# Interface mutations in a minibinder against a DUF3558 domain-containing protein

The target is the DUF3558 domain-containing protein from Tessaracoccus antarcticus.

Target sequence: MLAAFTLASCTMTGNGVLPSPSPPETPISSPVDPPSPSAGEPTDDVFVPEDFDWGEFPPKSFENLKDLADPVFPETVLTYTLESSSPSSSLSIGSYVDPAAVATMQASVYSSPFIYKTIVEGLVGPEYHGRPVCGRPESSPEQVTCVMIGQLGVLSVVTPAPLPIEDVATFTEAIYDLL

Starting binder sequence: NKKMKRYEKDLEGFLLARMIKSPANPESLESIINSPEFKRHFGKLYEKYPDEVRKALEKHFKEIFNQ

A model of the two together, with the target as the first chain:
Amino acid sequence: MLAAFTLASCTMTGNGVLPSPSPPETPISSPVDPPSPSAGEPTDDVFVPEDFDWGEFPPKSFENLKDLADPVFPETVLTYTLESSSPSSSLSIGSYVDPAAVATMQASVYSSPFIYKTIVEGLVGPEYHGRPVCGRPESSPEQVTCVMIGQLGVLSVVTPAPLPIEDVATFTEAIYDLL
Amino acid sequence: NKKMKRYEKDLEGFLLARMIKSPANPESLESIINSPEFKRHFGKLYEKYPDEVRKALEKHFKEIFNQ
Repeated sequence: MLAAFTLASCTMTGNGVLPSPSPPETPISSPVDPPSPSAGEPTDDVFVPEDFDWGEFPPKSFENLKDLADPVFPETVLTYTLESSSPSSSLSIGSYVDPAAVATMQASVYSSPFIYKTIVEGLVGPEYHGRPVCGRPESSPEQVTCVMIGQLGVLSVVTPAPLPIEDVATFTEAIYDLL
Repeated sequence: NKKMKRYEKDLEGFLLARMIKSPANPESLESIINSPEFKRHFGKLYEKYPDEVRKALEKHFKEIFNQ
């Protein structure tokens, strides 16, 4: 049990031997302080609603918009129950089913308002149904899509089965107010 | 580190909007940066922080367009 210790002590056989304790350990990188955000990091808001190109479908009011950042999908919306959800930093999805097993709603929340115009322009026959803008996607004209803008995101609700647009719009307003 | 900054989310949303509009014929990143829509919304940001904005764009472009 003294061999390593004796080896260090037996260095008397040579002059100028380093006291060779353990080799210098490379320090384990600790988490460094975050970089200084004021020096090289953008802090300006880029979404200015007054400067945004809304096309034909601005929100009916800019007051009381939900922020839609980091959405938490409610377990129940009207007669629908949350079946599954996939949270994400860029696109969060909640899938809802009516317990009578007749209908499905898929709610998508995008984490930026910049997607709004593109989603609306992708609809055939877009029109207001209350606060939402609703239509049928060009790529899937059997579906109904309703869209509502938030301060920091966009809610899009799609039903894969043919449901009345007003039912989808009603669900969209209900989930929007709960987000 | 897990939560994107506001400008990064908006750049990602802008790129995603372009992909949804033309999924079969994706634009190049340089075409997107030179577009009038990019300049209108991100032009000032890009002039002030060109390296930060380009870094975020390249990251998101690679993630969205598999490049």

All structures and binding outcomes described here are computed predictions, not measurements.

## The binder's N-terminal loop and helices 1 and 3

In step 1, the Lys21 to Arg variant shows essentially unchanged predicted binding. On binder helix 1, Lys21 only grazes target Thr118 and Glu121, and Arg grazes Thr118 alone. Exchanging one positive side chain for another probably matters little at such a marginal contact, and the mutation is not kept.

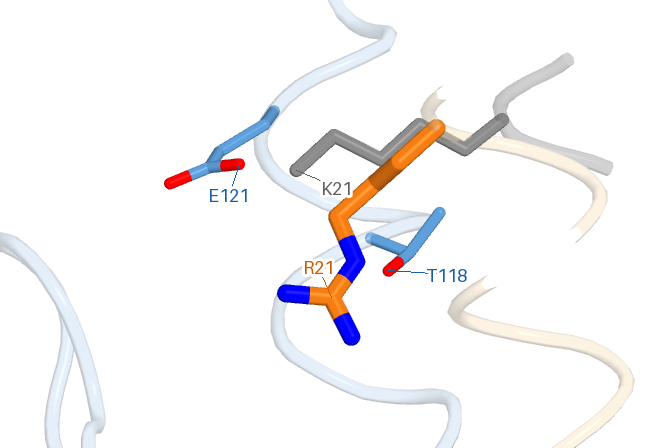
Binder Lys21 to Arg near target Thr118 and Glu121, with the old side chain in gray, the new one in orange and target residues in blue. Only one of the repeated predictions is pictured each time, with dashes for its possible hydrogen bonds; the text follows the consensus of the predictions, so the two can differ.

Under Met4 to Leu, in step 2, predicted affinity falls sharply. Met4, in the binder's N-terminal loop, rests against target Ser89, whereas the variant cannot be placed reliably on the target. The shorter, branched Leu may fail to reproduce the reach of the flexible Met, which is retained.

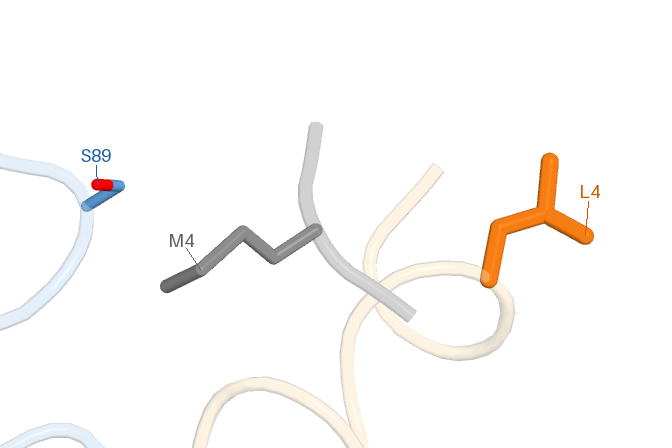
Binder Met4 to Leu beside target Ser89, with the variant superimposed on the earlier pose.

The Phe42 to Met variant of step 3 is predicted to bind worse and is dropped. From binder helix 3, Phe42 lies against target Val46 and Phe114; with Met, the binding mode is uncertain. This nonpolar patch may suit a rigid ring better than a flexible chain.

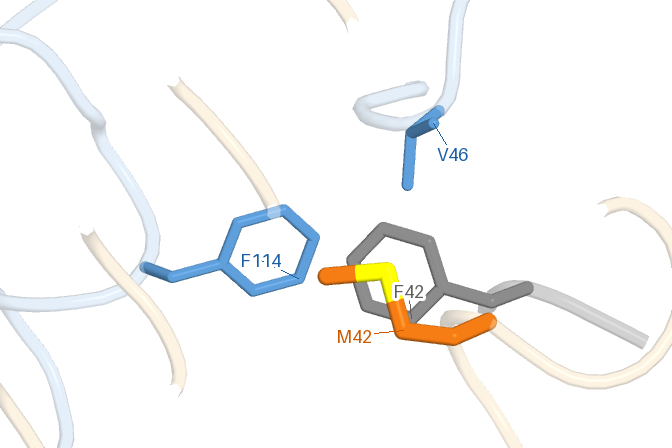
Binder Phe42 to Met with target Val46 and Phe114.

For Lys9 to Ser, step 4, expected affinity is far lower than that of the best design so far, still the starting sequence. Lys9 on helix 1 makes only glancing contact with target Asp70, Ser89, Ser111 and Ser112, yet the variant has no dependable placement. Losing a positive charge near target Asp70 may matter more than these light contacts suggest.

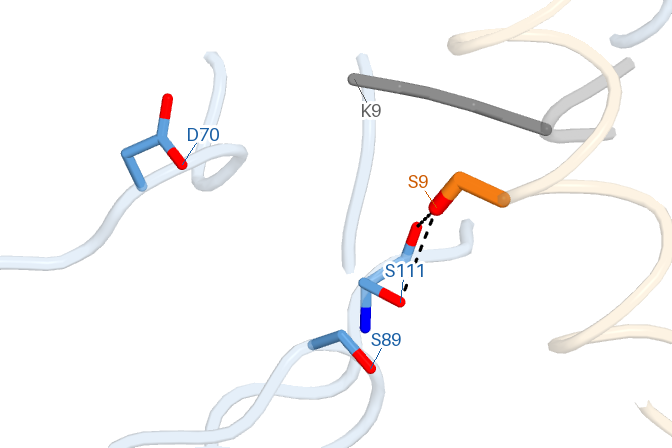
Binder Lys9 to Ser with target Asp70, Ser89 and Ser111.

In step 5, the Arg6 to Glu variant shows greatly reduced predicted binding. Arg6 on helix 1 hydrogen-bonds to the backbone of target Ser111 and leans on target Leu152. The variant yields no trustworthy complex, plausibly because Glu is shorter, reverses the charge and cannot donate a hydrogen bond to a backbone carbonyl.

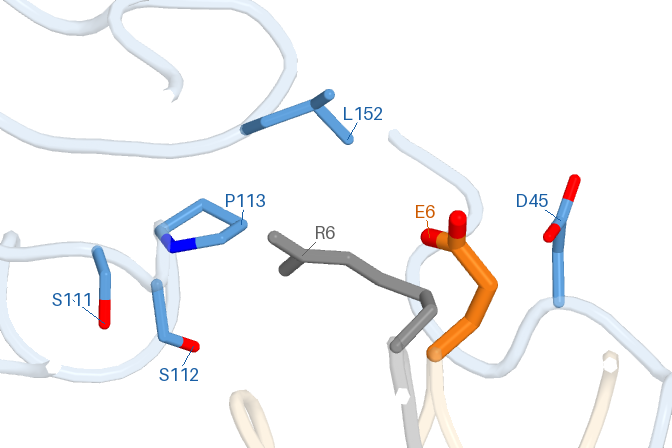
Binder Arg6 to Glu, overlaid on the earlier pose, near target Asp45, Ser111 and Leu152.

Under Lys5 to Ile, in step 6, computed affinity drops steeply. In the N-terminal loop, Lys5 lies along target Glu41 and forms a salt bridge with it. The variant's position on the target is unresolved, but Ile cannot pair with a carboxylate, which may account for the loss.

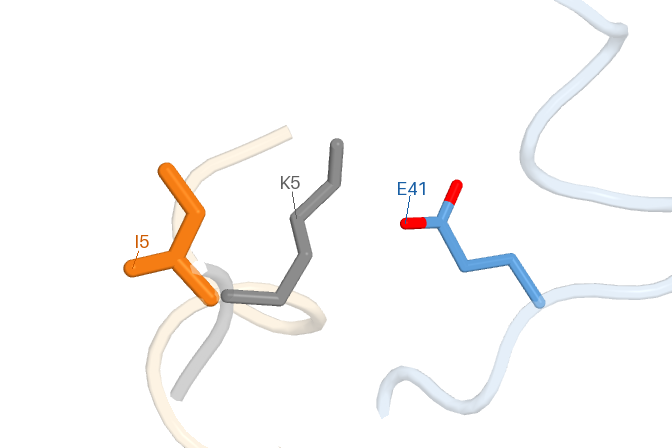
Binder Lys5 to Ile, overlaid on the earlier pose, beside target Glu41.

The Phe42 to Tyr variant of step 7 is predicted to bind far worse, and its docking is uncertain. Tyr adds a hydroxyl to the ring that meets target Val46 and Phe114, where it may be crowded or lack a polar partner. Together with step 3, this suggests that both shape and nonpolar character matter here.

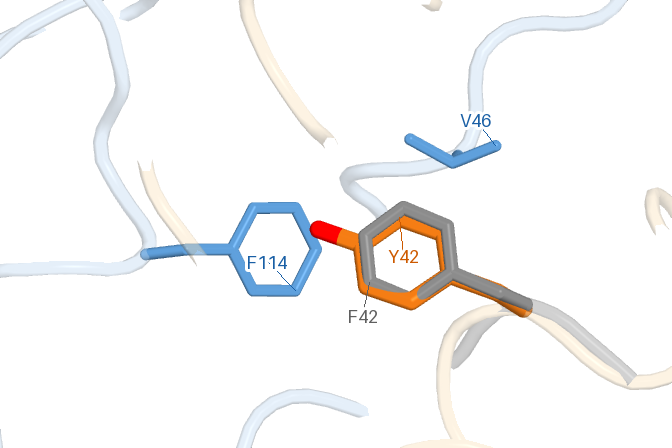
Binder Phe42 to Tyr, overlaid on the earlier pose, with target Val46 and Phe114.

For Arg6 to Thr, step 8, predicted affinity is far below that of the best design so far. No reliable arrangement emerges, and Thr is probably too short to replace the contacts with target Ser111 and Leu152. Since a neutral residue also fares badly, charge reversal alone is unlikely to explain step 5.

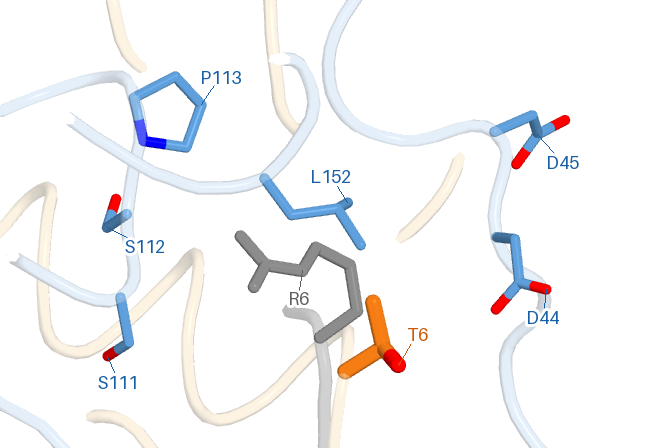
Binder Arg6 to Thr near target Asp44, Asp45, Ser111 and Leu152.

In step 9, the Asp10 to Asn variant shows much weaker modelled binding. Asp10 on helix 1 sits against target Val46 and Phe114 and hydrogen-bonds to target Ser112. Asn is nearly the same size yet leaves the complex ill defined, suggesting that the site depends on the carboxylate, a stronger hydrogen-bond acceptor than the amide.

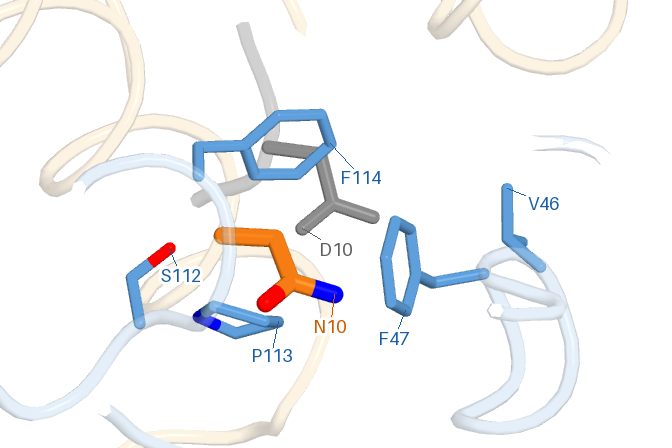
Binder Asp10 to Asn near target Val46, Ser112 and Phe114.

Under Tyr7 to Ala, in step 10, expected affinity goes down sharply. Tyr7 on helix 1 covers target Pro42, and the variant has no credible placement. Aromatic rings pair well with proline, so removing the ring probably removes useful packing. The starting sequence remains the best design so far.

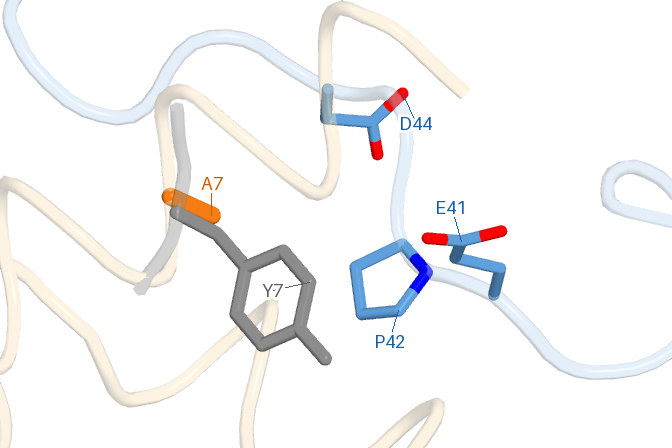
Binder Tyr7 to Ala, overlaid on the earlier pose, with target Glu41, Pro42 and Asp44.

## Along binder helices 1 and 4

The Ile20 to Met variant of step 11 is predicted to bind better and becomes the best design so far. Ile20 on helix 1 contacts target Thr118, while Met reaches both Thr118 and Ile115 as the binder shifts. The longer, unbranched side chain may fit this target helix more closely.

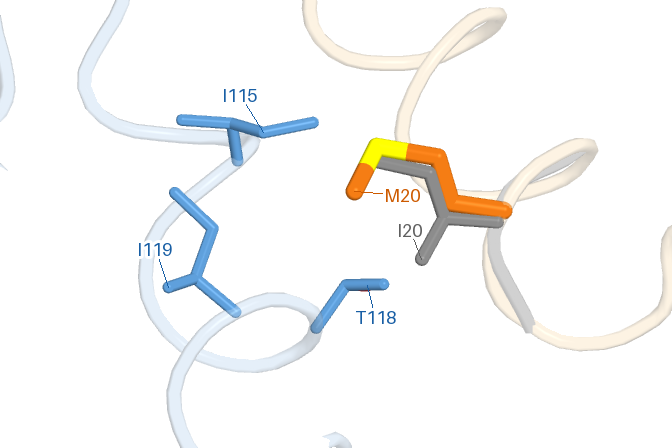
Binder Ile20 to Met with target Ile115, Thr118 and Ile119, the previous binder superimposed on the new pose.

For Glu12 to Leu, step 12, predicted affinity is similar to that of the Met20 design. Either side chain on helix 1 only brushes target Ser90. The binder moves, its Lys9 gaining a salt bridge with target Asp70 and its Leu16 losing contact with target Ile115. Leu is not carried forward.

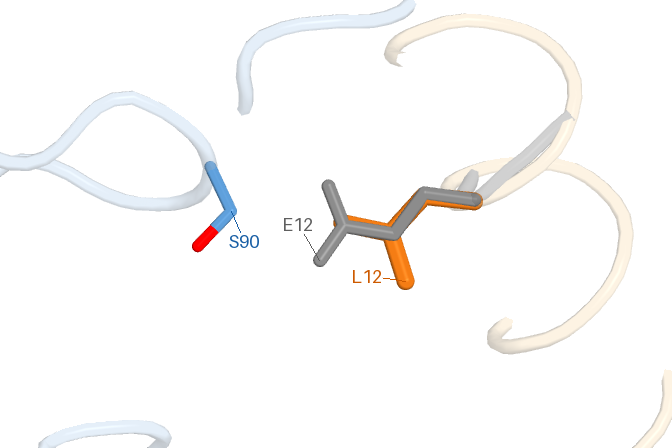
Binder Glu12 to Leu beside target Ser90, with the previous binder overlaid on the new pose.

In step 13, the Glu58 to Lys variant shows about the same computed binding and is not kept. Although the pose changes, neither residue at this helix 4 position holds a contact with the target, which may be why the charge reversal is tolerated.

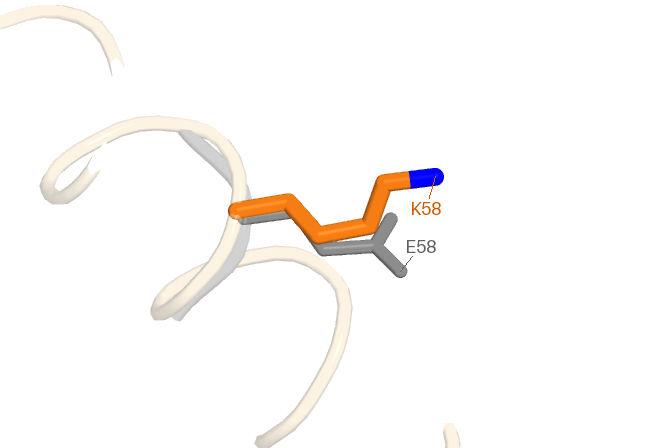
Binder Glu58 to Lys, with the previous binder overlaid on the new pose and no target residue near enough to draw.

Under Glu12 to Val, in step 14, predicted affinity rises sharply, and Val12 joins Met20 in the best design so far. Like Glu, Val only skims target Ser90. The binder repositions, with its Lys9 forming a salt bridge to target Asp70 and its Leu16 leaving target Ile115. Leu in step 12 removes the same charge and brings the same contact changes without a benefit, so the contacts do not explain the advantage of Val.

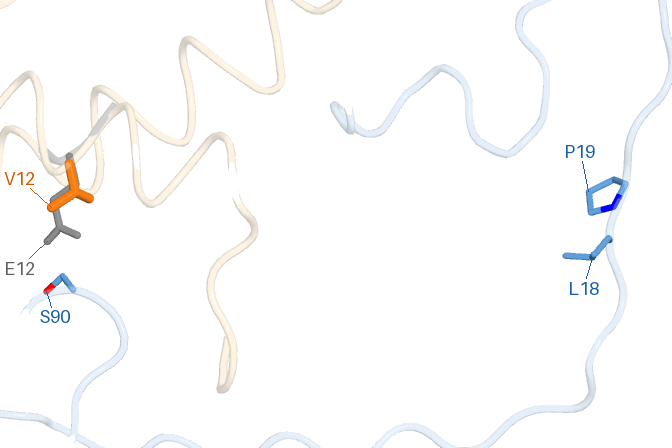
Binder Glu12 to Val with target Leu18, Pro19 and Ser90.

## Binder helix 4 and the preceding loop

The Glu52 to Lys variant of step 15 is expected to bind better and is carried forward with Val12 and Met20. Glu52 on helix 4 rests on target Pro42; Lys preserves that contact and adds a salt bridge with target Glu41. Placing a positive rather than a negative charge beside this acidic loop is the likely source of the gain.

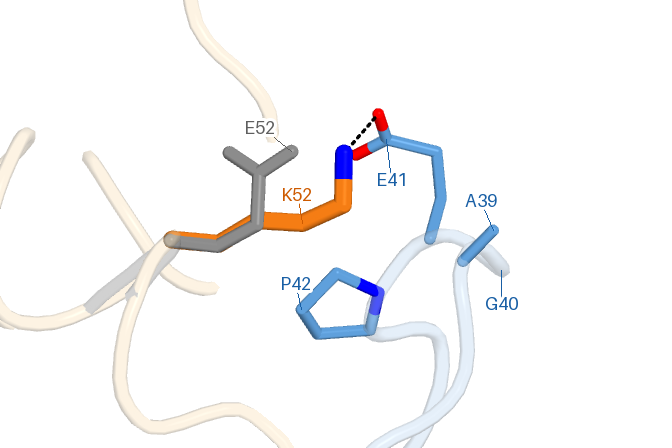
Binder Glu52 to Lys near target Glu41 and Pro42, with the previous binder overlaid on the new pose.

For Arg54 to Ile, step 16, predicted affinity is lower than that of the best design so far, and Arg is retained. The binder shifts, but neither residue at this helix 4 position engages the target consistently, so direct contacts offer no explanation.

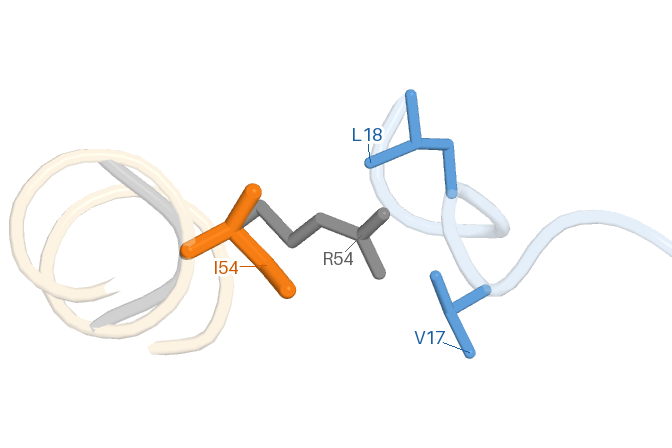
Binder Arg54 to Ile with target Val17 and Leu18, the previous binder overlaid on the new pose.

In step 17, the Phe61 to Tyr variant shows reduced modelled binding and is set aside. Neither ring, also on helix 4, makes a lasting target contact, leaving the cost of the added hydroxyl unexplained.

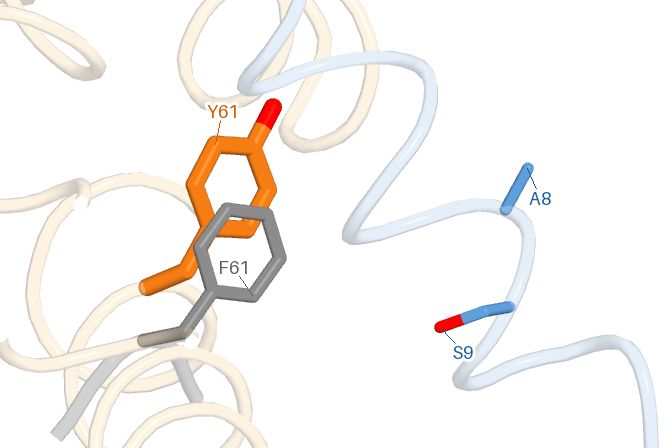
Binder Phe61 to Tyr with target Ala8 and Ser9.

Under Tyr49 to Trp, in step 18, predicted affinity goes down, and Tyr stays. In the loop before helix 4, Tyr49 lies against target Glu41 and Pro42, and Trp additionally reaches target Gly40. However, binder Phe14 loses target Phe114, binder His41 loses target Asp51, and the salt bridge from binder Lys52 to target Glu41 breaks. The bulkier ring appears to gain local contact at the expense of the wider fit.

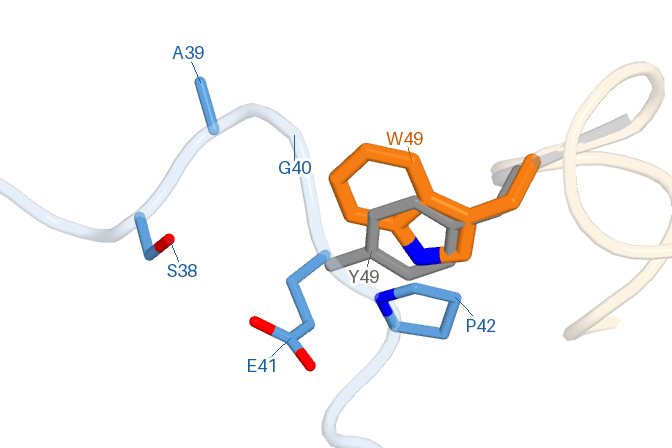
Binder Tyr49 to Trp near target Gly40, Glu41 and Pro42.

## The interface as a whole

The best design overall combines Glu12 to Val, Ile20 to Met and Glu52 to Lys. It is predicted to bind far better than the starting design, and its interface is modelled with confidence.

Final binder sequence: NKKMKRYEKDLVGFLLARMMKSPANPESLESIINSPEFKRHFGKLYEKYPDKVRKALEKHFKEIFNQ

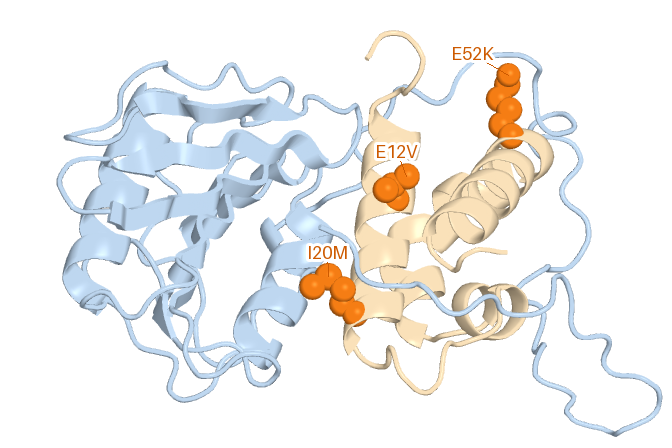
The final complex, with the target in pale blue, the binder in pale orange and side chains that differ from the start as orange spheres.

The predictions favor a binder whose helix 1 presents specific polar groups: Arg6 for the backbone of target Ser111 and Leu152, Lys9 for target Asp70, and Asp10 for target Ser112. Beside these, the target's Val46 and Phe114 patch prefers Phe at binder position 42. Binder Phe14 and His41 also meet target Phe114, and binder Leu16 and Ala17 meet target Tyr110 and Ile115, respectively, though these positions are untested. A flexible Met is favored at binder position 20, against target Ile115, and Val at position 12, for reasons that remain unclear.

Around target Glu41 and Pro42, the predictions favor Tyr at binder positions 7 and 49 and a positive Lys at 52. They also favor keeping binder Met4 and Lys5, although Lys5 is not among the final design's main contacts.

The changes they disfavor include removing the charges at binder positions 5, 6, 9 and 10, truncating Tyr7, enlarging Tyr49, and placing Ile at 54 or Tyr at 61 despite the lack of steady target contact there. Even seemingly conservative mutations, such as Met4 to Leu, Asp10 to Asn and Phe42 to Tyr, carry a large predicted cost.